# Antibody Fv edits at a helical site on ribonuclease VapC

An arginine projects from a helix of the target, ribonuclease VapC, toward glutamates on the heavy chain of the starting antibody Fv. A glutamine and a methionine lie nearby on the same helix, while a tyrosine and a patch of basic residues face the light chain. All structures and outcomes here express a computational model's view of the interface, and none comes from an experiment.

Target sequence: MTSGSALFDTNILIDLFSGRREAKQALEAWPPQNAISLITWMEVMVGAKKYHQEQRTRMALSTFNIINISQDIAERSVALRQEYKLKLPDAIILATAQLHRLELITRNTKDFAGIPGVVTPYELHPE

Starting Fv: VH: EVQLVQSGAEVKKPGSSVKVSCKASGYTFTKYLDHWVRQAPGQGLEWIGEIGNLYIGANYNQKFKDRATLTVDKSTSTAYMELSSLRSEDTAVYYCAREEITYDGFTGMQIWGQGTLVTVSS VL: DIQMTQSPSSVSASVGDRVTITCKASQGIGLLLAWYQQKPGKSPKLLIYAADNLQSGVPSRFSDSGSGTDFTLTISSLQPEDFATYFCQQGFYDPLTFGGGTKVEIK

Here is the predicted structure of the unmutated complex.
Amino acid sequence: MTSGSALFDTNILIDLFSGRREAKQALEAWPPQNAISLITWMEVMVGAKKYHQEQRTRMALSTFNIINISQDIAERSVALRQEYKLKLPDAIILATAQLHRLELITRNTKDFAGIPGVVTPYELHPE
Amino acid sequence: EVQLVQSGAEVKKPGSSVKVSCKASGYTFTKYLDHWVRQAPGQGLEWIGEIGNLYIGANYNQKFKDRATLTVDKSTSTAYMELSSLRSEDTAVYYCAREEITYDGFTGMQIWGQGTLVTVSS
Amino acid sequence: DIQMTQSPSSVSASVGDRVTITCKASQGIGLLLAWYQQKPGKSPKLLIYAADNLQSGVPSRFSDSGSGTDFTLTISSLQPEDFATYFCQQGFYDPLTFGGGTKVEIK
Repeated sequence: MTSGSALFDTNILIDLFSGRREAKQALEAWPPQNAISLITWMEVMVGAKKYHQEQRTRMALSTFNIINISQDIAERSVALRQEYKLKLPDAIILATAQLHRLELITRNTKDFAGIPGVVTPYELHPE
Repeated sequence: EVQLVQSGAEVKKPGSSVKVSCKASGYTFTKYLDHWVRQAPGQGLEWIGEIGNLYIGANYNQKFKDRATLTVDKSTSTAYMELSSLRSEDTAVYYCAREEITYDGFTGMQIWGQGTLVTVSS
Repeated sequence: DIQMTQSPSSVSASVGDRVTITCKASQGIGLLLAWYQQKPGKSPKLLIYAADNLQSGVPSRFSDSGSGTDFTLTISSLQPEDFATYFCQQGFYDPLTFGGGTKVEIK
């Protein structure tokens, strides 16, 4: 178990809700106060409506600490988008992690390359 | 340890309704779904729908949507399934089953009631 | 609806035998499958969910494998209490659906 706290990116949660062991292991490597951005909640819920799994998914998401988008997060998101040329959802997620002093856990190595506080716990192989 | 105890067997005429109860006792999960599943004699299992403890709404198998109603009475820890416009093919054992919801999102139906036989005959 | 096809529909086996039951989904369900045991006149009992999550109190001789569309339940050394009907169930898409069952009988 690592010390400290983590914010999990959308791709980790999508992997988790597809039953991927790698995602479950990544969450279990961190203390039980798992966090996600409100953006991640929104992105996961869009998928849940498509598969008629809305109630189950909403209940599972409620086990996370869901961090709303404060004005401070919004301001930092704008700066991060300009500095790193991130798409706005990624910038909001990174800003949330930074302002809450959380490690960002993601499979997105390309867009977050060289950014401190970003951890990539696994890769998925094509099959 | 949670137990789910269902109401007793019922004999119904075609066209009528049945309401099956499922009372929970003992320690239970913080977040859960109560499922209703039926099994016709000599047949497999068929999902009717689910209702959770955190959100007031039921999610139904479309096959039953017009005839099934799932409700919860939190004060008595009792879930209910009502099926209307009964037909002979509705003759089955009706089960309630509880699924704990964790961050996994799918854990299977861990706790089952004993089943309630509903017989529809003229 | 996702159709779950189990095979075989029945198997005759002796105590100590290795028993393998397969379950095939009509489309991909990731790892979102559960296995249940049902004895005559009794409610189903959850054995395993989402691959290797063995329910508390379920013996380690039960295991499953697979992903996507093809899944297998294995009983490594059949015991007298294992004679029952086994069902798979997918949890990927509503309505939740079950396989038709596999009856494990004494030889």

Binder residues carry H: for the heavy chain or L: for the light chain, and residues without a prefix belong to the target. Numbering is sequential along each chain, not an antibody scheme, which makes the arginine Arg56. Each mutant is built on and compared with the best design so far, called the incumbent.

## H:L33I + H:E50W

With H:L33I + H:E50W, the predicted association with the target deteriorates sharply. In the incumbent, H:Leu33 of CDR-H1 rests against Gln55, Arg56 and Met59, and H:Glu50 of CDR-H2 forms a salt bridge with Arg56. The mutant cannot be placed reliably, so its contacts are unknown. A bulky, neutral tryptophan may crowd the arginine, and isoleucine, which branches closer to the backbone than leucine, may fit the helix less well.

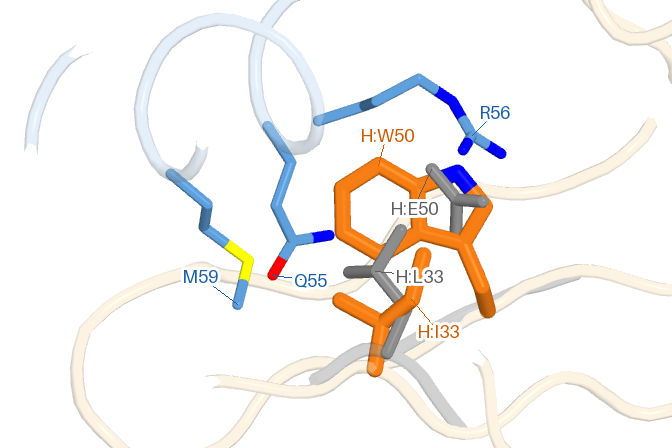
H:L33I + H:E50W laid onto the incumbent's pose near Gln55, Arg56 and Met59, with old side chains in gray, new ones in orange and target residues in blue. Dashes in these pictures mark polar contacts in a single prediction; only those that persist from model to model count as bonds in the text.

## H:E99Q + L:L96E

With H:E99Q + L:L96E applied, binding is expected to be reduced. H:Glu99 of CDR-H3 pairs with Arg56, whereas the neutral glutamine only grazes it. In CDR-L3, glutamate turns the marginal contact of L:Leu96 into a new salt bridge with Arg56. The arginine also trades a hydrogen bond to the H:Gly105 backbone for one to the L:Gly91 backbone. Moving the charge does not preserve the result, which suggests that the acid's position matters.

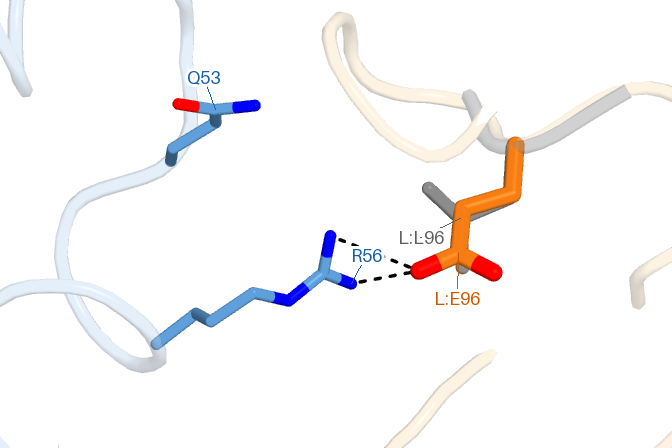
L:L96E beside target residues Gln53 and Arg56.

## H:Y103N + L:Y49Q

For H:Y103N + L:Y49Q, the prediction is essentially no change from the incumbent, which stays. H:Tyr103 of CDR-H3 lies against Leu16, Leu27 and Phe64 and hydrogen-bonds to Glu28, while the smaller asparagine retains only Phe64. Framework residue L:Tyr49 loses its faint contact with Lys24 on becoming glutamine. The hydrogen bond from L:Asn53 to Lys24 also goes, and L:Leu32 picks up Gly19. The ring of H:Tyr103 may contribute less than its broad footprint implies.

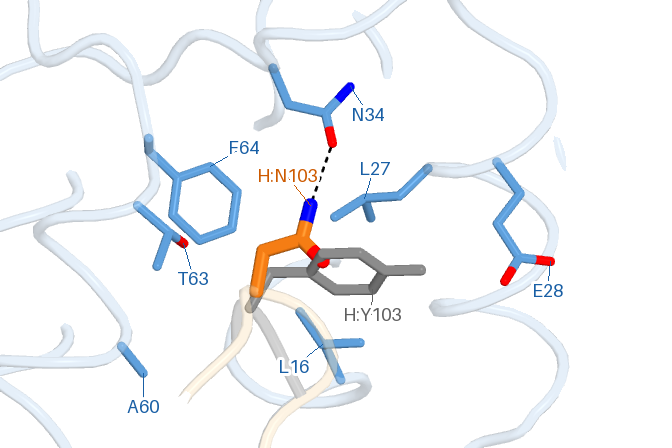
H:Y103N with target residues including Leu16, Leu27, Glu28 and Phe64.

## H:L33G + L:D94Y

H:L33G + L:D94Y makes predicted binding weaker. Glycine gives up the contacts of H:Leu33 with Gln55, Arg56 and Met59. In CDR-L3, L:Asp94 touches His52 and hydrogen-bonds to Gln53, but tyrosine leans on Arg56 instead. CDR-H2 finds new contacts with Gln55, although the H:Gly52 hydrogen bond and heavy-chain contacts with Ala60 and Thr63 disappear. A gap left by the leucine is a plausible cost, but the tyrosine could share the blame.

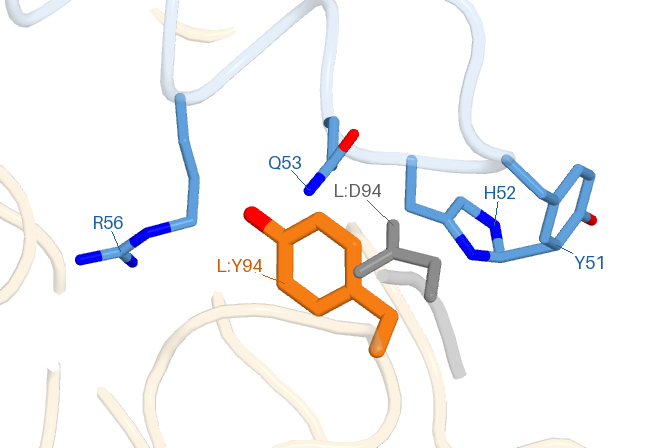
L:D94Y with target residues Tyr51, His52, Gln53 and Arg56.

## H:I101L + L:D52Y

With H:I101L + L:D52Y, the modelled association seems to deteriorate. H:Ile101 of CDR-H3 covers Met59 and Ala60, and leucine shifts that coverage to Arg56 and Met59. In CDR-L2, the salt bridge from L:Asp52 to Arg21 gives way to a glancing tyrosine contact. Either the lost charge pair or the altered nonpolar fit could explain the decline.

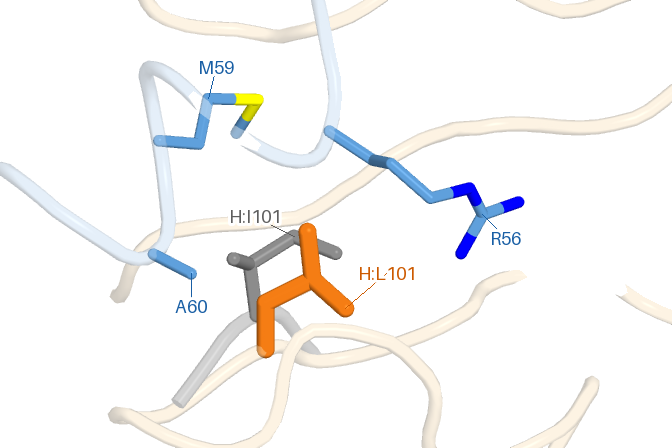
H:I101L beside target residues Arg56, Met59 and Ala60.

## H:K31Q + L:A51Y

With H:K31Q + L:A51Y applied, binding is predicted to be maintained, and neither edit is carried forward. H:Lys31 of CDR-H1 sits against Ser62 and Thr63. Glutamine instead lies on Met59 and hydrogen-bonds to its backbone and to Ser62, apparently an even exchange. In CDR-L2, tyrosine makes no more of Arg21 than L:Ala51 does, so its extra bulk seems to go unused.

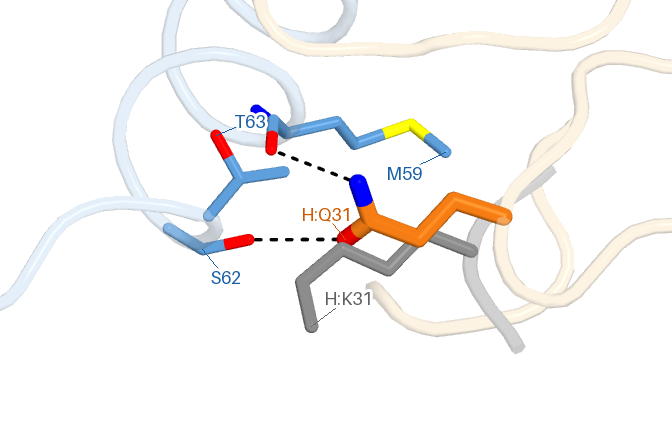
H:K31Q beside target residues Met59, Ser62 and Thr63.

## H:Y55L + L:G91D

For H:Y55L + L:G91D, the computed result is a large regression from the incumbent. H:Tyr55 of CDR-H2 lies across Arg58 and Met59, and L:Gly91 of CDR-L3 just reaches Gln53. No dependable structure emerges for the mutant complex. Leucine may be a poor substitute for the flat ring, or aspartate may force a charge into a space that suits glycine.

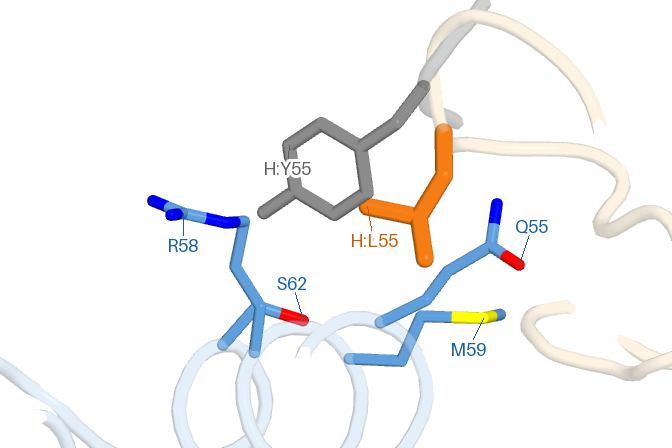
H:Y55L with target residues Gln55, Arg58, Met59 and Ser62.

## H:H35E + H:G52L

H:H35E + H:G52L makes modelled binding much weaker. H:His35 of CDR-H1 only skims Arg56, and glutamate gains a salt bridge there. In CDR-H2, however, leucine replaces the H:Gly52 backbone hydrogen bond to Gln55 with a contact on Met59. H:Leu33 also loses Gln55, and H:Lys31 loses Ser62. One reading is that the added side chain disturbs the heavy chain's close approach to the helix, at a cost the new charge pair cannot repay.

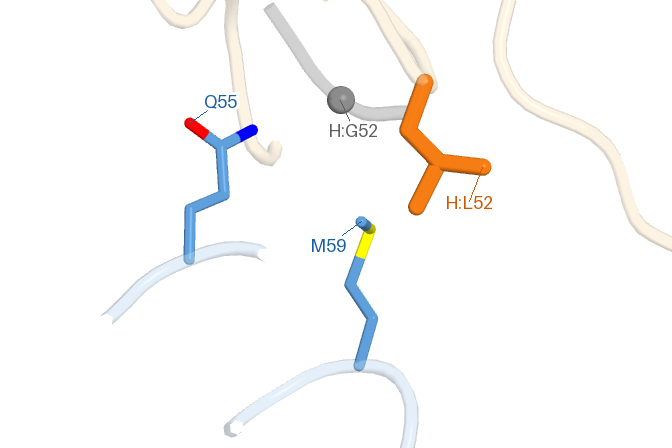
H:G52L beside target residues Gln55 and Met59.

## H:E99Y + L:L31V

With H:E99Y + L:L31V, the predicted association deteriorates severely. Tyrosine removes the charge that pairs H:Glu99 with Arg56. Valine shortens L:Leu31 of CDR-L1, which meets Gly19 and Arg20 and shares a backbone hydrogen bond with Ser18. The mutant's placement is too uncertain to read contacts from. Alongside the mutant carrying H:E99Q, it hints that this acid is valuable, though neither tests it alone.

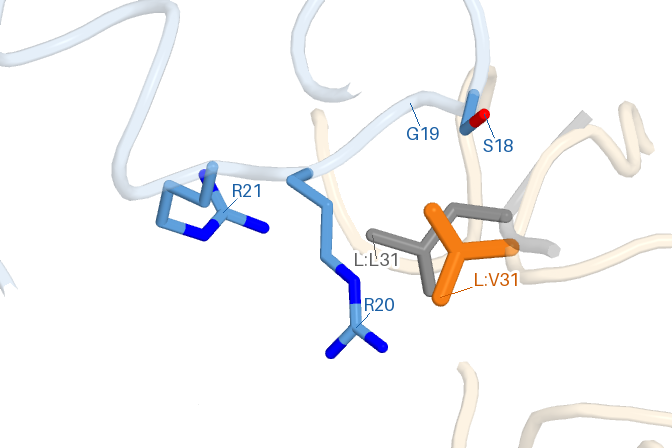
L:L31V with target residues Ser18, Gly19, Arg20 and Arg21.

## H:G52L + L:L32E

With H:G52L + L:L32E applied, binding is expected to be greatly reduced. Leucine again replaces the glycine whose backbone bonds to Gln55, and a charge replaces L:Leu32 of CDR-L1, which rests on Ser18. The model settles on no trustworthy arrangement. Another steep fall with H:G52L supports a need for a small residue there, although the cost of stripping water from the new glutamate may also count.

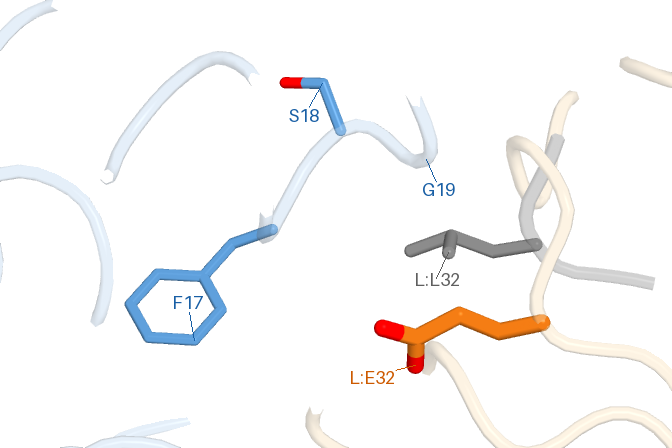
L:L32E with target residues Phe17, Ser18 and Gly19.

## H:I101D + L:Y93T

For H:I101D + L:Y93T, the prediction is a steep regression from the incumbent. H:Ile101 normally covers Met59 and Ala60, and L:Tyr93 of CDR-L3 lies against Tyr51. The new contacts are unknown because the complex is not modelled with confidence. Aspartate is probably ill suited to that nonpolar patch, and threonine offers Tyr51 much less surface.

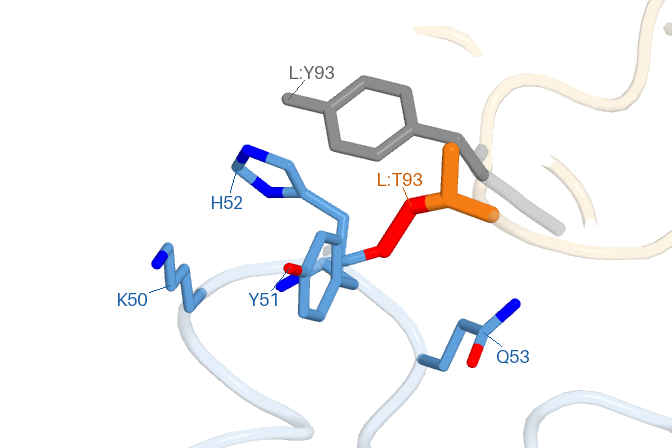
L:Y93T with target residues Lys50, Tyr51, His52 and Gln53.

## H:L33Q + L:A51D

H:L33Q + L:A51D makes computed binding far weaker. Glutamine puts a polar amide where H:Leu33 meets Gln55, Arg56 and Met59. Aspartate might attract Arg21, which L:Ala51 brushes, but there is no reliable pose in which to check. Isoleucine, glycine and glutamine in place of H:Leu33 all accompany declines, suggesting that both its shape and its nonpolar character matter.

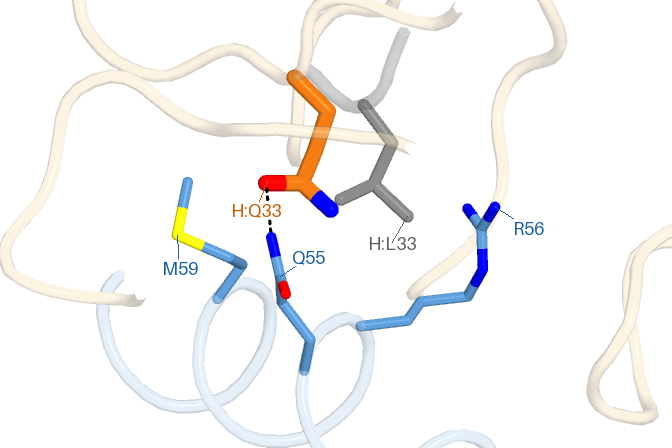
H:L33Q with target residues Gln55, Arg56 and Met59.

## H:G57E + L:D94L

With H:G57E + L:D94L, the predicted association improves greatly, and this mutant becomes the incumbent. H:Gly57 of CDR-H2 hardly reaches Gln55, whereas glutamate lies against it and forms a backbone hydrogen bond to it. The new acid makes no salt bridge, so its charge may be incidental.

In CDR-L3, L:Leu94 gives up the aspartate's hydrogen bond to Gln53, nestles against His52 and Gln53, and bonds backbone to backbone with Tyr51. A closer fit along this stretch probably underlies the gain, though the credit cannot be divided between the edits. The salt bridge from H:Glu50 to Arg56 disappears, so it seems dispensable in this setting.

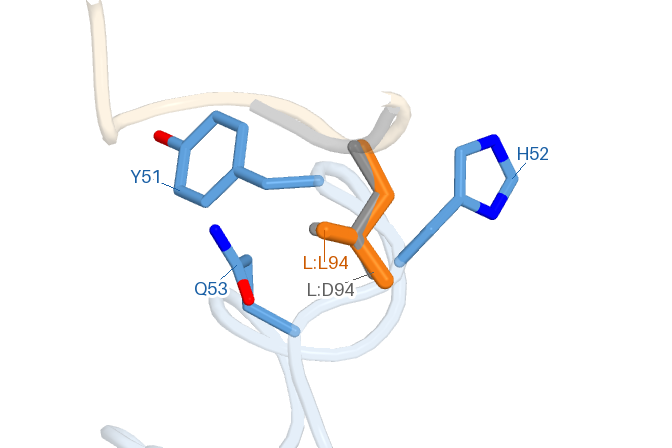
L:D94L beside target residues Tyr51, His52 and Gln53.

## H:T102P + H:G105D

With H:T102P + H:G105D applied to the new incumbent, binding is predicted to be much reduced. Both edits lie in CDR-H3. Proline, like H:Thr102, only skirts Ala60 and Thr63. Aspartate keeps the backbone hydrogen bond of H:Gly105 to Arg56, presses on Phe17 and Arg56, and hydrogen-bonds to Thr57. H:Lys31 gains contacts and the H:Glu50 salt bridge returns, while H:Tyr103 loses Phe64 and L:Asn53 loses Lys24. These exchanges do not explain so large a drop. Loop strain from adding proline and removing glycine is one possibility.

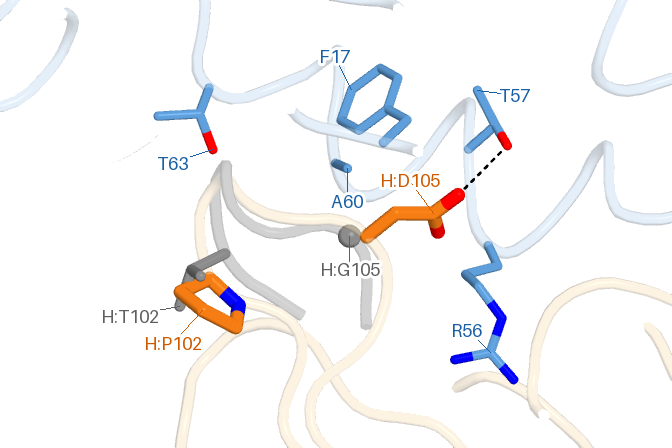
H:T102P + H:G105D with target residues Phe17, Arg56, Thr57, Ala60 and Thr63.

## H:I56T + L:L96Y

For H:I56T + L:L96Y, the modelled result is a major regression from the incumbent. Threonine loses the slight contact between H:Ile56 of CDR-H2 and Gln55. Tyrosine hydrogen-bonds to Gln53 and Arg56, which L:Leu96 scarcely meets, and heavy-chain gains include the H:Glu50 salt bridge. However, the backbone bonds from L:Gly91 to Gln53 and from L:Leu94 to Tyr51 vanish, and H:Glu57 no longer lies against Gln55. The larger ring may win its own bonds by displacing its neighbours.

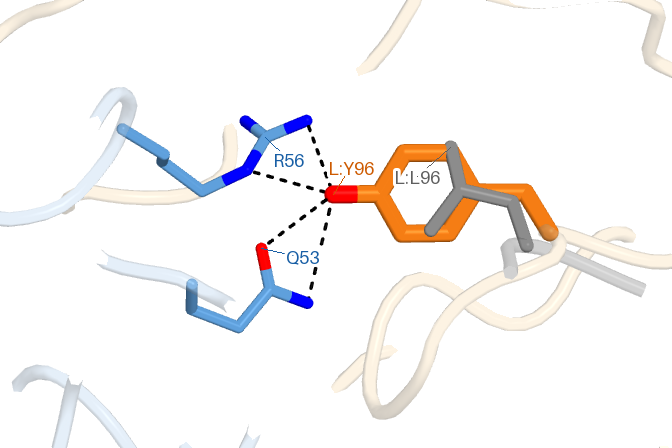
L:L96Y beside target residues Gln53 and Arg56.

## H:T102S + L:Y93M

H:T102S + L:Y93M makes little difference to predicted binding, so the incumbent stays. Serine remains as peripheral to Ala60 and Thr63 as H:Thr102 is. Methionine takes over the contact of L:Tyr93 with Tyr51, and elsewhere L:Leu31 loses Arg20. A long nonpolar side chain therefore seems able to stand in for the aromatic ring.

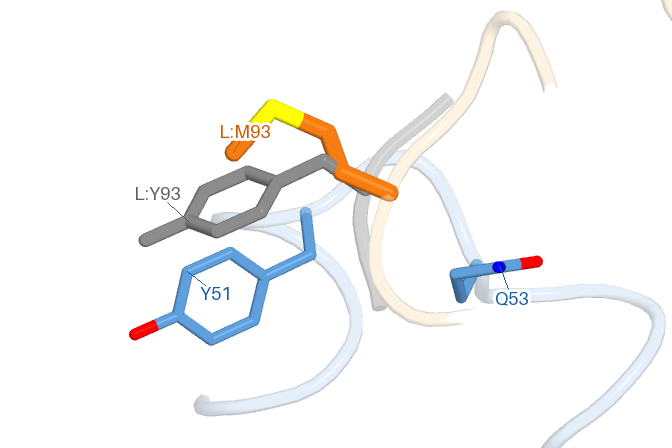
L:Y93M beside target residues Tyr51 and Gln53.

## H:Y103K + L:L31R

With H:Y103K + L:L31R, the modelled association seems to improve, and both edits are kept. Lysine leaves the tyrosine's partners Leu16, Leu27 and Glu28. It runs along Asn34, Thr63 and Phe64 and hydrogen-bonds to the backbones of Pro32 and Thr63. L:Arg31 preserves the backbone bond with Ser18 and the contact with Gly19 but loses Arg20, while H:Lys31 gains a hydrogen bond to Ser62. Lysine's length may let it reach backbone carbonyls that the earlier asparagine could not, although the arginine edit may contribute too.

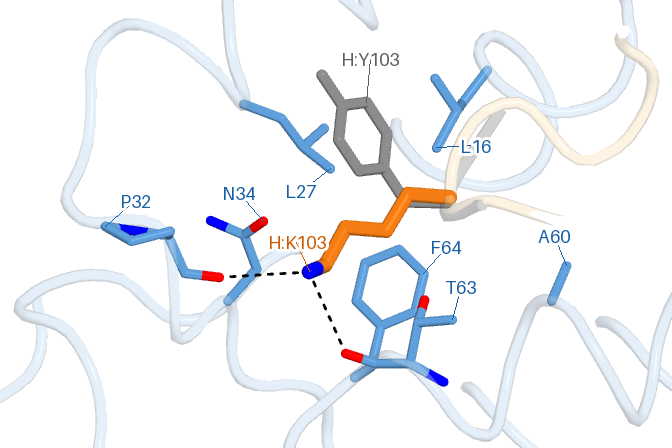
H:Y103K with target residues including Leu16, Leu27, Pro32, Asn34, Thr63 and Phe64.

## H:G57E + H:Y103K + L:L31R + L:D94L

The best design overall carries these four edits. Its interface is modelled with confidence, and it is predicted to bind far better than the starting Fv.

Final Fv: VH: EVQLVQSGAEVKKPGSSVKVSCKASGYTFTKYLDHWVRQAPGQGLEWIGEIGNLYIEANYNQKFKDRATLTVDKSTSTAYMELSSLRSEDTAVYYCAREEITKDGFTGMQIWGQGTLVTVSS VL: DIQMTQSPSSVSASVGDRVTITCKASQGIGRLLAWYQQKPGKSPKLLIYAADNLQSGVPSRFSDSGSGTDFTLTISSLQPEDFATYFCQQGFYLPLTFGGGTKVEIK

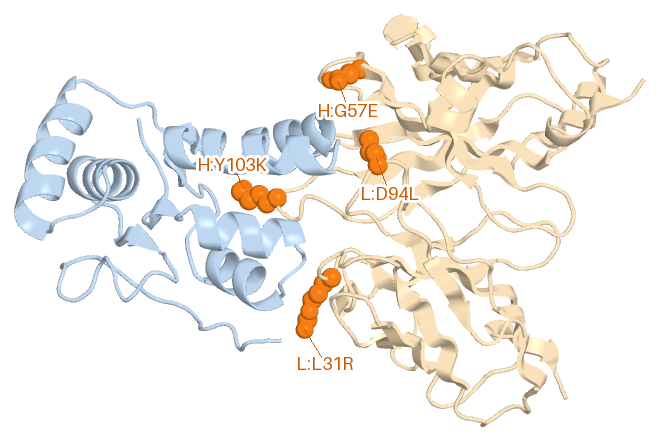
The whole final complex, with the target in pale blue, the binder in pale orange and the side chains that differ from the start as orange spheres.

## What the predictions favor against VapC

Because every mutant pairs two edits, preferences at single positions are inferences. At the helix bearing Gln55, Arg56 and Met59, the predictions favor an acid at H:Glu99 to pair with the arginine, with nonpolar or aromatic cover from H:Leu33, H:Tyr55 and H:Ile101. They also favor keeping H:Gly52 and H:Gly105, whose backbones bond to the target, and having H:Glu57 alongside Gln55.

From Tyr51 to Gln53, the favored surface combines L:Leu94, the small L:Gly91 and a sizeable side chain such as L:Tyr93 or methionine. Toward the basic patch, the best design retains L:Asp52 against Arg21 and H:Asp104 against Lys24, the latter untested. It also uses the long donor H:Lys103 to reach the backbones of Pro32 and Thr63, while L:Arg31 holds Ser18 through its main chain.

The predictions disfavor polar replacements for H:Leu33 or H:Ile101, loss of the H:Glu99 charge, and added bulk at the glycines that hydrogen-bond through their backbones. They also give no support to crowding Arg56, since every mutant that brings a new side chain firmly against it fares worse. They favor preserving the fit around that arginine and seeking closer packing and backbone hydrogen bonds on either side of it.